Nanobody design against a Nitrospinaceae glycosyltransferase

A tryptophan in an aspartate-rich loop marks this site on a Nitrospinaceae glycosyltransferase, near a hydrophobic pocket and several arginines. All structures and outcomes here come from a predictive model, and real binding may differ.

Target sequence: MSRTNPKAIIIFARNPVPGEVKTRLQSKWDADTVCRIYEAFLEDARLQLMELENVDCFVSIHSSQGADYFDRFKSCGFNVVEQEGVDLGQRMHQAFAKRFSEGYENVVIIGSDSPTLPIEYLRTALESRSDLVLGPSTDGGYYLIGMSGNVTDVFEGVDWGTDRVLFSTLEKVKECGASLTLLPPWYDVDTPQDLLFLETHLGLMEHAGLKGGKTTKSVIEKLNL

Starting nanobody: QVQLQESGGGLVQPGGSLRLSCAASGSISGRKAVGWYRQAPGKQREPVAISYSSGSTEYAEPVKGRFTISRDNAQNKVYLQMNSLKPEDTAVYYCWLGFRVFDEDSWGQGTQVTVSS

The predicted pose of the binder on its target:
């Protein structure tokens, strides 16, 4: 695929298969219901990214075997690609390196678990001139990482499942001397309690006239939270 | 990448007990969520018990009061004590660790538990 715009944004996603996505929610809801919730997150992310200007959109799939779900992304002009690497750090590094080799000036990776994420955070990340952009998540990781110009490798040696992800990243930023744009903290939705918060937050957003999360709101309204 | 190895599965009569163990190749002390999932023949994989770093636990409804999850942070192990076992508990049981970035996770290879009358 040839590059059309100077900037790239990449959603890291999983193939939405019941029993293989958002499985912590399965303590309360069956696997088919949980899968529909995840599909709603993906749909809202797709719609949000389609509002961005001057950016090529990618969805990078982990465990993509047998996946036709992302044809809906492809039909909207998204580049559908597969994550490559033995761990999350290598997969992110490869994603940045590949996009920079294709001539992109700014590259942003986001997760698929923050359906309320303000679009302005994405715009700020895509417009940053810093070596690195971070969107810290409230659970001690990050929901967004972006780079400009070239890869700033902050991934080696990070233990992705710990409360030291941001600390380890900070240490590597200092070692590199990299400039940093820091976005506001935001929450990911992983647990049943997170889903309860999400329902209320979406209701407040609608009352306030804010856009986003409409597919997610429709799906979770049918649940008896 | 943290590797997980389960042990302690086997054949047991209804009403019996088993203790599953999961050895992690790396630290579990700072992990937000560790746990056990299971997959019965012809069914989807489902959570059984999850231990959060906050100290809270969650159990699937069918196992509440019968199963207990625990962790040994010093030895990097996660346990599942299964009491009052029923034929419906027959499944492959998987150790699981959740990641803090982009909802990644790690799975063990699984250990078979068979409860037969």
């Amino acid at each position: 695929m040839s590059r059309t715009n100077p900037k790239a944004i990449i959603i890291f996603a999983r193939n939405p298969v019941p029993g293989e996505v958002k499985t912590r929610l399965q303590s309360k809801w069956d696997a088919d219901t949980v899968c529909r919730i995840y599909e709603a997150f993906l749909e809202d992310a797709r719609l949000q990214l389609m509002e961005l200007e001057n950016v090529d959109c990618f969805v990078s799939i982990h465990s993509s075997q047998g996946a036709d779900y992302f044809d809906r992304f492809k039909s909207c002009g998204f580049n559908v690609v597969e994550q490559e690497g033995v761990d999350l750090g290598q997969r992110m590094h490869q994603a940045f390196a590949k996009r920079f080799s294709e001539g992109y000036e700014n590259v942003v990776i986001i997760g698929s678990d923050s359906p309320t994420l303000p679009i302005e955070y994405l715009r700020t990340a895509l417009e940053s001139r810093s070596d690195l952009v971070l969107g810290p998540s409230t659970d001690g990781g990050y929901y967004l990482i972006g780079m400009s110009g070239n890869v700033t490798d902050v991934f080696e040696g990070v233990d992705w499942g710990t409360d030291r992800v941001l600390f380890s990243t900070l240490e590597k930023v200092k070692e590199c001397g990299a400039s940093l744009t820091l976005l506001p903290p935001w929450y990911d939705v992983d647990t049943p309690q997170d889903l309860l918060f999400l329902e209320t937050h979406l209701g407040l957003m609608e009352h306030a006239g804010l856009k986003g999360g409409k597919t997610t709101k429709s799906v979770i309204e049918k649940l008896n939270l | 990448q943290v590797q997980l190895q389960e042990s302690g599965g086997g054949l047991v009569q209804p009403g019996g007990s088993l203790r599953l163990s999961c050895a992690a190749s790396g630290s579990i002390s700072g992990r937000k969520a560790v746990g056990w999932y299971r997959q019965a023949p012809g069914k989807q994989r489902e959570p059984v018990a999850i231990s959060y770093s906050s100290g809270s636990t969650e159990y699937a409804e069918p196992v509440k009061g019968r199963f207990t999850i625990s962790r040994d942070n010093a030895q990097n192990k996660v346990y599942l004590q299964m009491n009052s076992l029923k034929p419906e508990d027959t499944a492959v049981y998987y150790c699981w660790l959740g990641f803090r970035v982009f909802d990644e996770d790690s799975w063990g290879q699984g250990t078979q538990v068979t409860v037969s009358s």

Numbering is sequential along each chain. Swaps are always in the nanobody, and each variant is compared with the parent sequence, the best design so far.

Variant 1. Swapping Arg31 to Met in CDR1 is predicted to strengthen binding. Arginine forms a salt bridge with target Asp159; methionine gives that up, keeps target Gly161 and adds packing on Thr162. Nanobody Lys32 and Arg100 gain hydrogen bonds to the Gly161 backbone, suggesting that an uncharged side chain lets the loops settle together. Met31 enters the parent sequence.

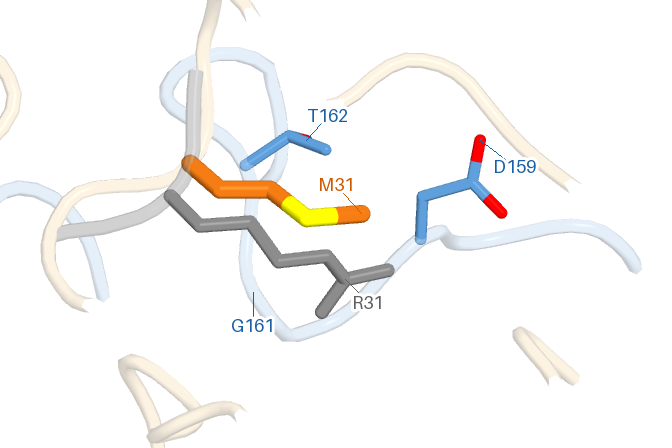
Arg31 to Met near Asp159, Gly161 and Thr162, with the old side chain gray, the new one orange and target residues blue. In every panel, a dashed line is a polar contact in that particular model; only those that persist from model to model count as bonds in the text.

Variant 2. Glu58 to Asp in CDR2, with Phe99 to Tyr, Arg100 to Lys and Phe102 to Met in CDR3, is predicted to weaken binding greatly. Lys100 loses arginine's hydrogen bonds to the target backbone at Trp160, Gly161 and Thr162. Met102 stays in the pocket but loses target Met92, Ile109 and Tyr143. These are the likelier causes, since Asp58 and Tyr99 keep their predecessors' contacts.

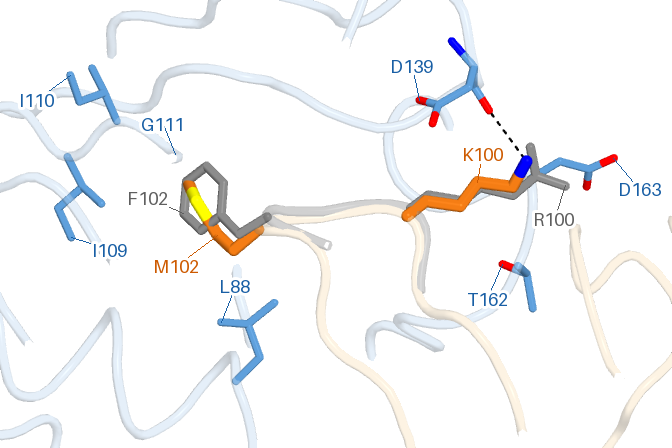
Arg100 to Lys and Phe102 to Met, with target Ile109, Ile110, Asp139 and Thr162.

Variant 3. Tyr52 to Trp in CDR2 joins Phe99 to Leu, Val101 to Asn and Asp105 to Arg in CDR3, and predicted binding weakens. Trp52 and Leu99 both add contacts. However, Asn101 brings a polar group against target Leu88 and Trp160, and Arg105, though it pairs with target Glu20, replaces a salt bridge to Arg14 with like charge. Either could be responsible.

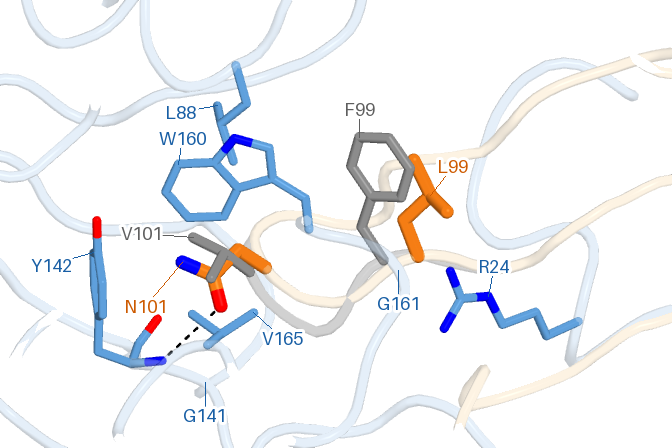
Val101 to Asn and Phe99 to Leu, with target Arg24, Leu88, Tyr142 and Trp160.

Variant 4. Together, Arg100 to Gln and Phe102 to Trp are predicted to weaken binding sharply. Trp102 keeps the pocket contacts and adds target Leu88 and Tyr142, whereas Gln100 holds only Asp139, losing the stretch from Trp160 to Asp163. The shorter, neutral side chain probably cannot span both target loops, though crowding by tryptophan remains possible.

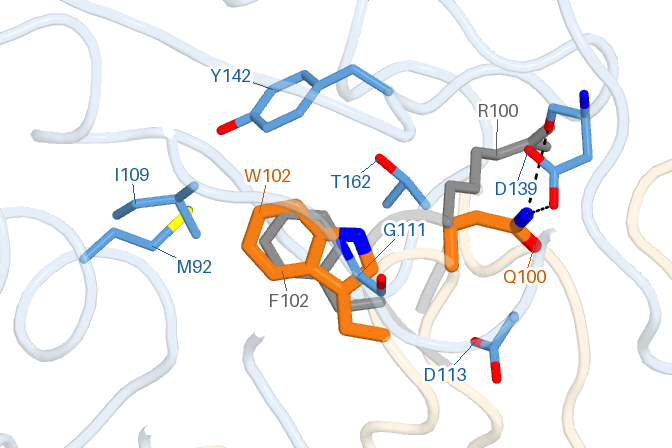
Phe102 to Trp and Arg100 to Gln, with target Met92, Ile109, Asp139 and Thr162.

Variant 5. With Gly30 to Tyr in CDR1 and Glu104 to Ser in CDR3, the model predicts weaker binding. Tyr30 keeps its backbone hydrogen bond to target Asp163 and packs on Thr162 and Arg164. Ser104 loses glutamate's salt bridges to target Arg14 and Arg91 and its hydrogen bond to His62, so the missing charge plausibly outweighs the new packing.

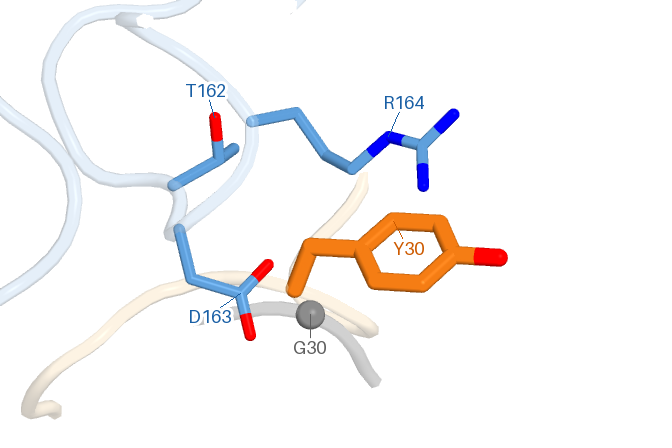
Gly30 to Tyr beside target Thr162, Asp163 and Arg164.

Variant 6. Leu97 to Lys, early in CDR3, is predicted to weaken binding. Leucine only grazes target Gly161, while lysine forms a salt bridge with Asp159. The contacts do not explain the decline, but as at position 31, pairing with Asp159 brings no evident benefit.

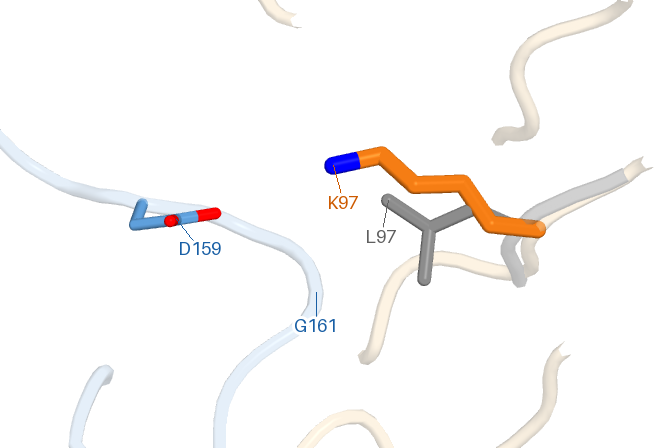
Leu97 to Lys near target Asp159 and Gly161.

Variant 7. Combining Lys32 to Leu in CDR1 with Phe102 to Ile is predicted to weaken binding severely. The model cannot place this nanobody reliably, so its contacts are unknown. Leucine cannot keep lysine's salt bridge to target Asp139, and branched isoleucine may fill the pocket less well than a flat ring.

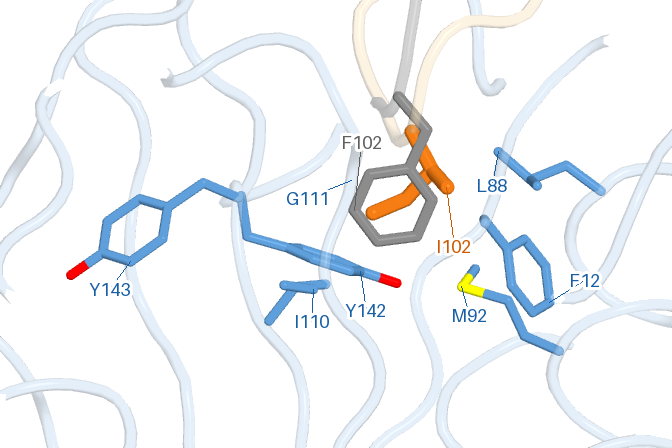
Phe102 to Ile, with target Phe12, Met92, Ile110 and Tyr143.

Variant 8. Phe99 to Val alone weakens predicted binding. Valine still packs on target Trp160, but nanobody Asp103 and Glu104 lose salt bridges to target Arg24 and Arg14, respectively. The larger ring may help hold CDR3 in position.

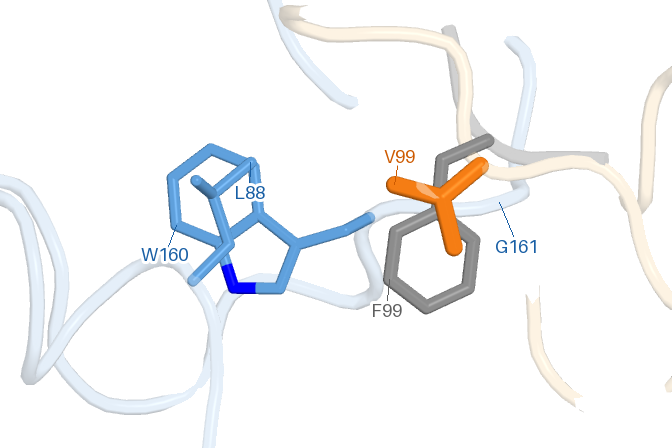
Phe99 to Val near target Leu88, Trp160 and Gly161.

Variant 9. Glu104 to Asp and Asp105 to Glu, neighbours in CDR3, are predicted to strengthen binding. Asp104 loses the hydrogen bond to target His62 but keeps the salt bridges to Arg14 and Arg91. The longer Glu105 retains its bridge to Arg14 and now packs on it too. With charge unchanged, the gain may reflect better spacing, and both swaps are carried forward.

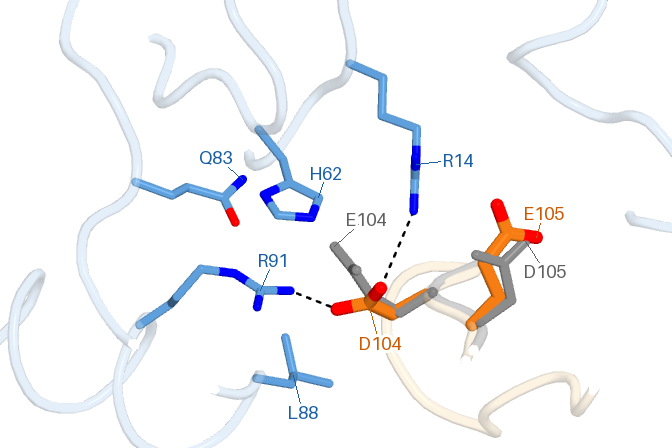
Glu104 to Asp and Asp105 to Glu, with target Arg14, His62 and Arg91.

Variant 10. Lys32 to Thr leaves predicted binding about the same. Threonine gives up packing and a salt bridge with target Asp139, packs on Thr162 and Asp163 instead, and keeps the backbone hydrogen bond to Gly161. The bridge therefore seems replaceable. The parent sequence keeps lysine.

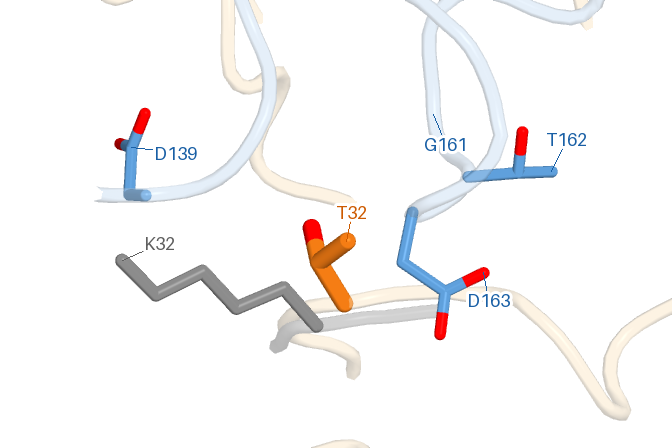
Lys32 to Thr, with target Asp139, Gly161, Thr162 and Asp163.

Variant 11. Met31 to Val, Glu58 to Asp, Phe99 to Tyr and, in CDR3, Asp103 to Gly are together predicted to strengthen binding. Asp103 pairs with target Lys22 and Arg24 but lies close to Asp113 and Asp190; glycine removes both attraction and repulsion. Tyr99 adds target Leu88, and nanobody Phe102 now reaches Ile145, while Val31 and Asp58 lose contact with Thr162 and most of Ser27, respectively. Less repulsion and a better seated CDR3 may explain the gain, though no swap is isolated. All four join the parent sequence.

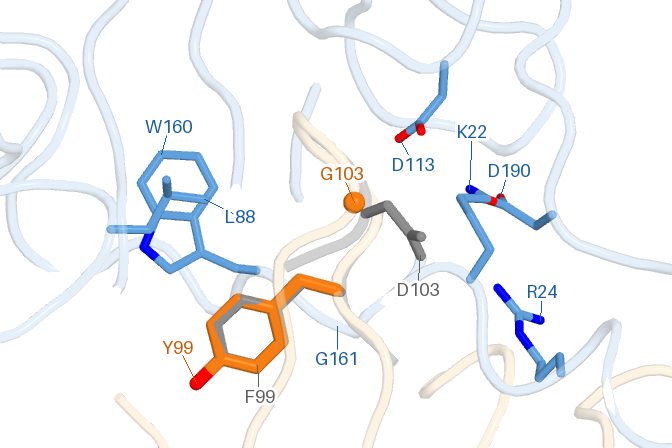
Asp103 to Gly and Phe99 to Tyr, with target Lys22, Arg24, Leu88, Asp113 and Asp190.

Variant 12. Phe102 to Ala causes a large predicted loss of binding. No dependable complex emerges. Phenylalanine packs among target Phe12, Met92, Ile109, Ile110, Gly111, Tyr142, Tyr143 and Ile145, a space a methyl group cannot fill. This single swap points to the ring as an anchor.

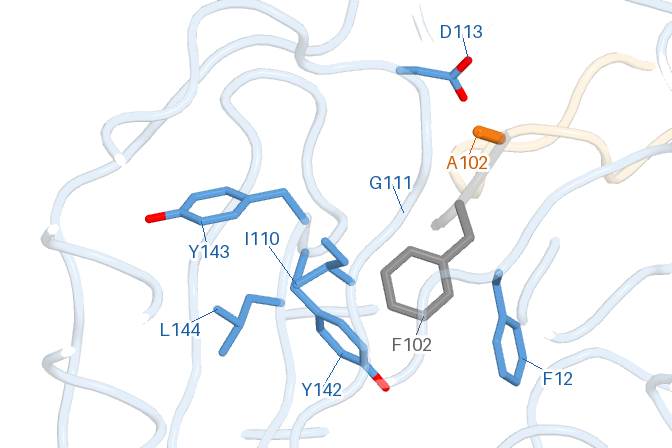
Phe102 to Ala, with target Phe12, Ile110, Tyr142 and Tyr143.

Variant 13. Ala33 to Pro in CDR1 is predicted to weaken binding greatly. Alanine only brushes target Arg24, and proline only Gly161. Yet nanobody Gly30 loses its backbone hydrogen bond to target Asp163, and Lys32 its packing on Asp139, suggesting that proline's constrained backbone distorts CDR1.

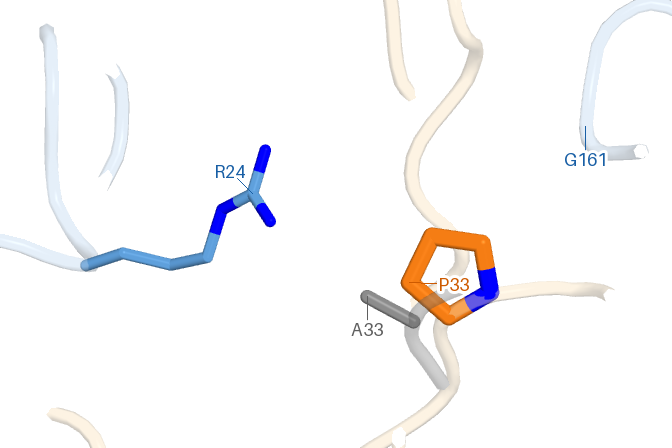
Ala33 to Pro near target Arg24 and Gly161.

Variant 14. Gly30 to Tyr, Lys32 to Ser, Phe102 to Gln and Asp104 to Trp give far weaker predicted binding. The model finds no convincing placement. Glutamine is a polar substitute for the pocket's ring, and tryptophan removes the charge facing target Arg14 and Arg91; either might suffice.

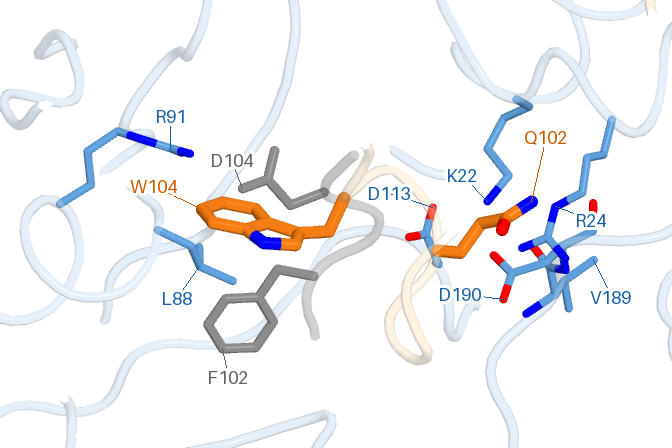
Phe102 to Gln and Asp104 to Trp laid onto the parent's pose, with target Leu88, Arg91 and Asp113.

Variant 15. Ser29 to Val in CDR1, with Trp96 to Phe, Gly98 to Asp and Gly103 to Tyr in CDR3, is predicted to weaken binding substantially. Val29 and Phe96 change little. Asp98 gains a salt bridge to target Arg24 and Tyr103 packs on Lys22, Arg24 and Asp190, but nanobody Glu105 loses its bridge to Arg14. Replacing both glycines may strain CDR3, a cost the added contacts would not reveal.

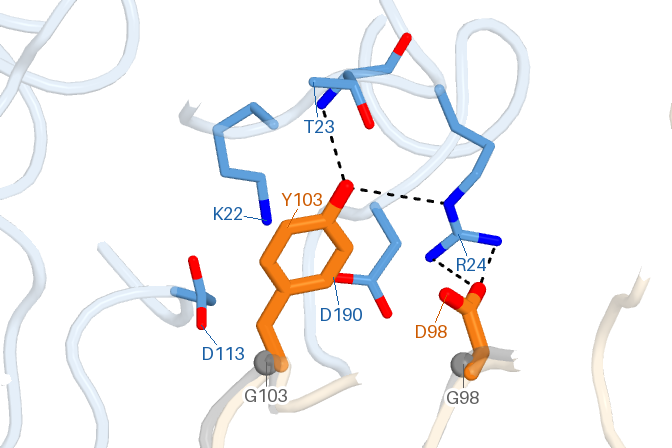
Gly103 to Tyr and Gly98 to Asp, with target Lys22, Arg24 and Asp190.

Variant 16. For Tyr52 to Trp, Leu97 to Gln, Tyr99 to Met and Phe102 to Ile, predicted binding falls steeply. No trustworthy arrangement results. Positions 52 and 97 hardly touch the target in the parent sequence, so suspicion falls on the lost rings: one against target Leu88 and Trp160, the other in the pocket.

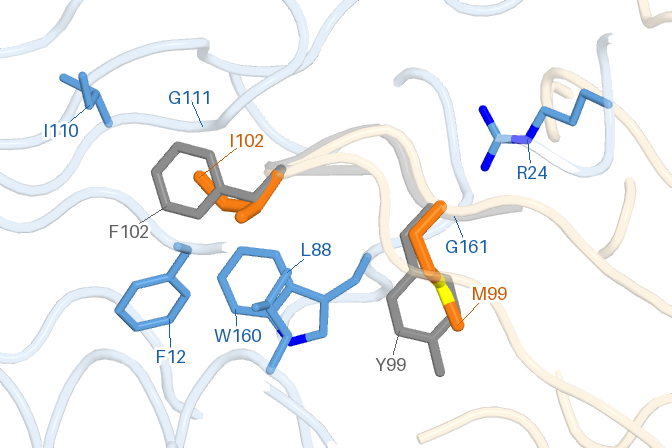
Phe102 to Ile and Tyr99 to Met, with target Phe12, Leu88, Ile110 and Trp160.

The best design is variant 11, carrying Val31, Asp58, Tyr99, Gly103, Asp104 and Glu105. It has a confidently modelled interface and is predicted to bind far more strongly than the starting nanobody.

Final nanobody: QVQLQESGGGLVQPGGSLRLSCAASGSISGVKAVGWYRQAPGKQREPVAISYSSGSTDYAEPVKGRFTISRDNAQNKVYLQMNSLKPEDTAVYYCWLGYRVFGDESWGQGTQVTVSS

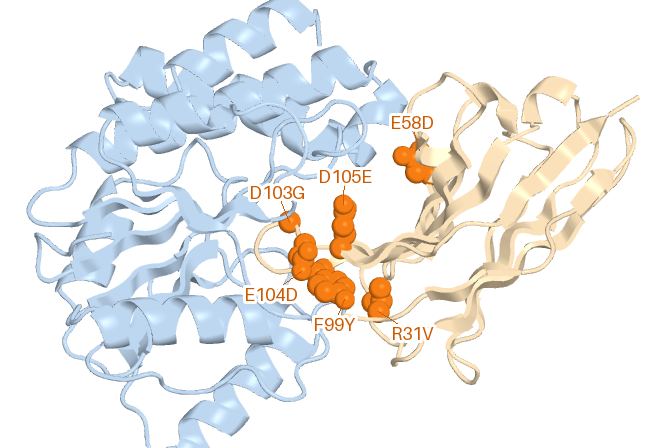
The final complex, with the target pale blue, the nanobody pale orange and side chains differing from the start as orange spheres.

The predictions favor an interface carried by CDR3. Phe102 fills the target's hydrophobic pocket, and every variant replacing it fares far worse, although only alanine is tried alone. Arg100 hydrogen bonds to the target backbone at Asp139 and from Trp160 to Thr162; its replacements also fare badly, always alongside swaps at 102. An aromatic ring at 99 and valine at 101 suit target Leu88 and Trp160, while acids at 104 and 105 complement the patch formed by Arg14 and Arg91.

In CDR1, the predictions favor an uncharged, hydrophobic residue at 31 and backbone hydrogen bonds from 30 and 32. They disfavor proline at 33, valine at 99 and lysine at 97. With less certainty, they favor glycine at 98 and 103, and argue against removing the acids at 104 and 105 or adding salt bridges at the expense of loop fit.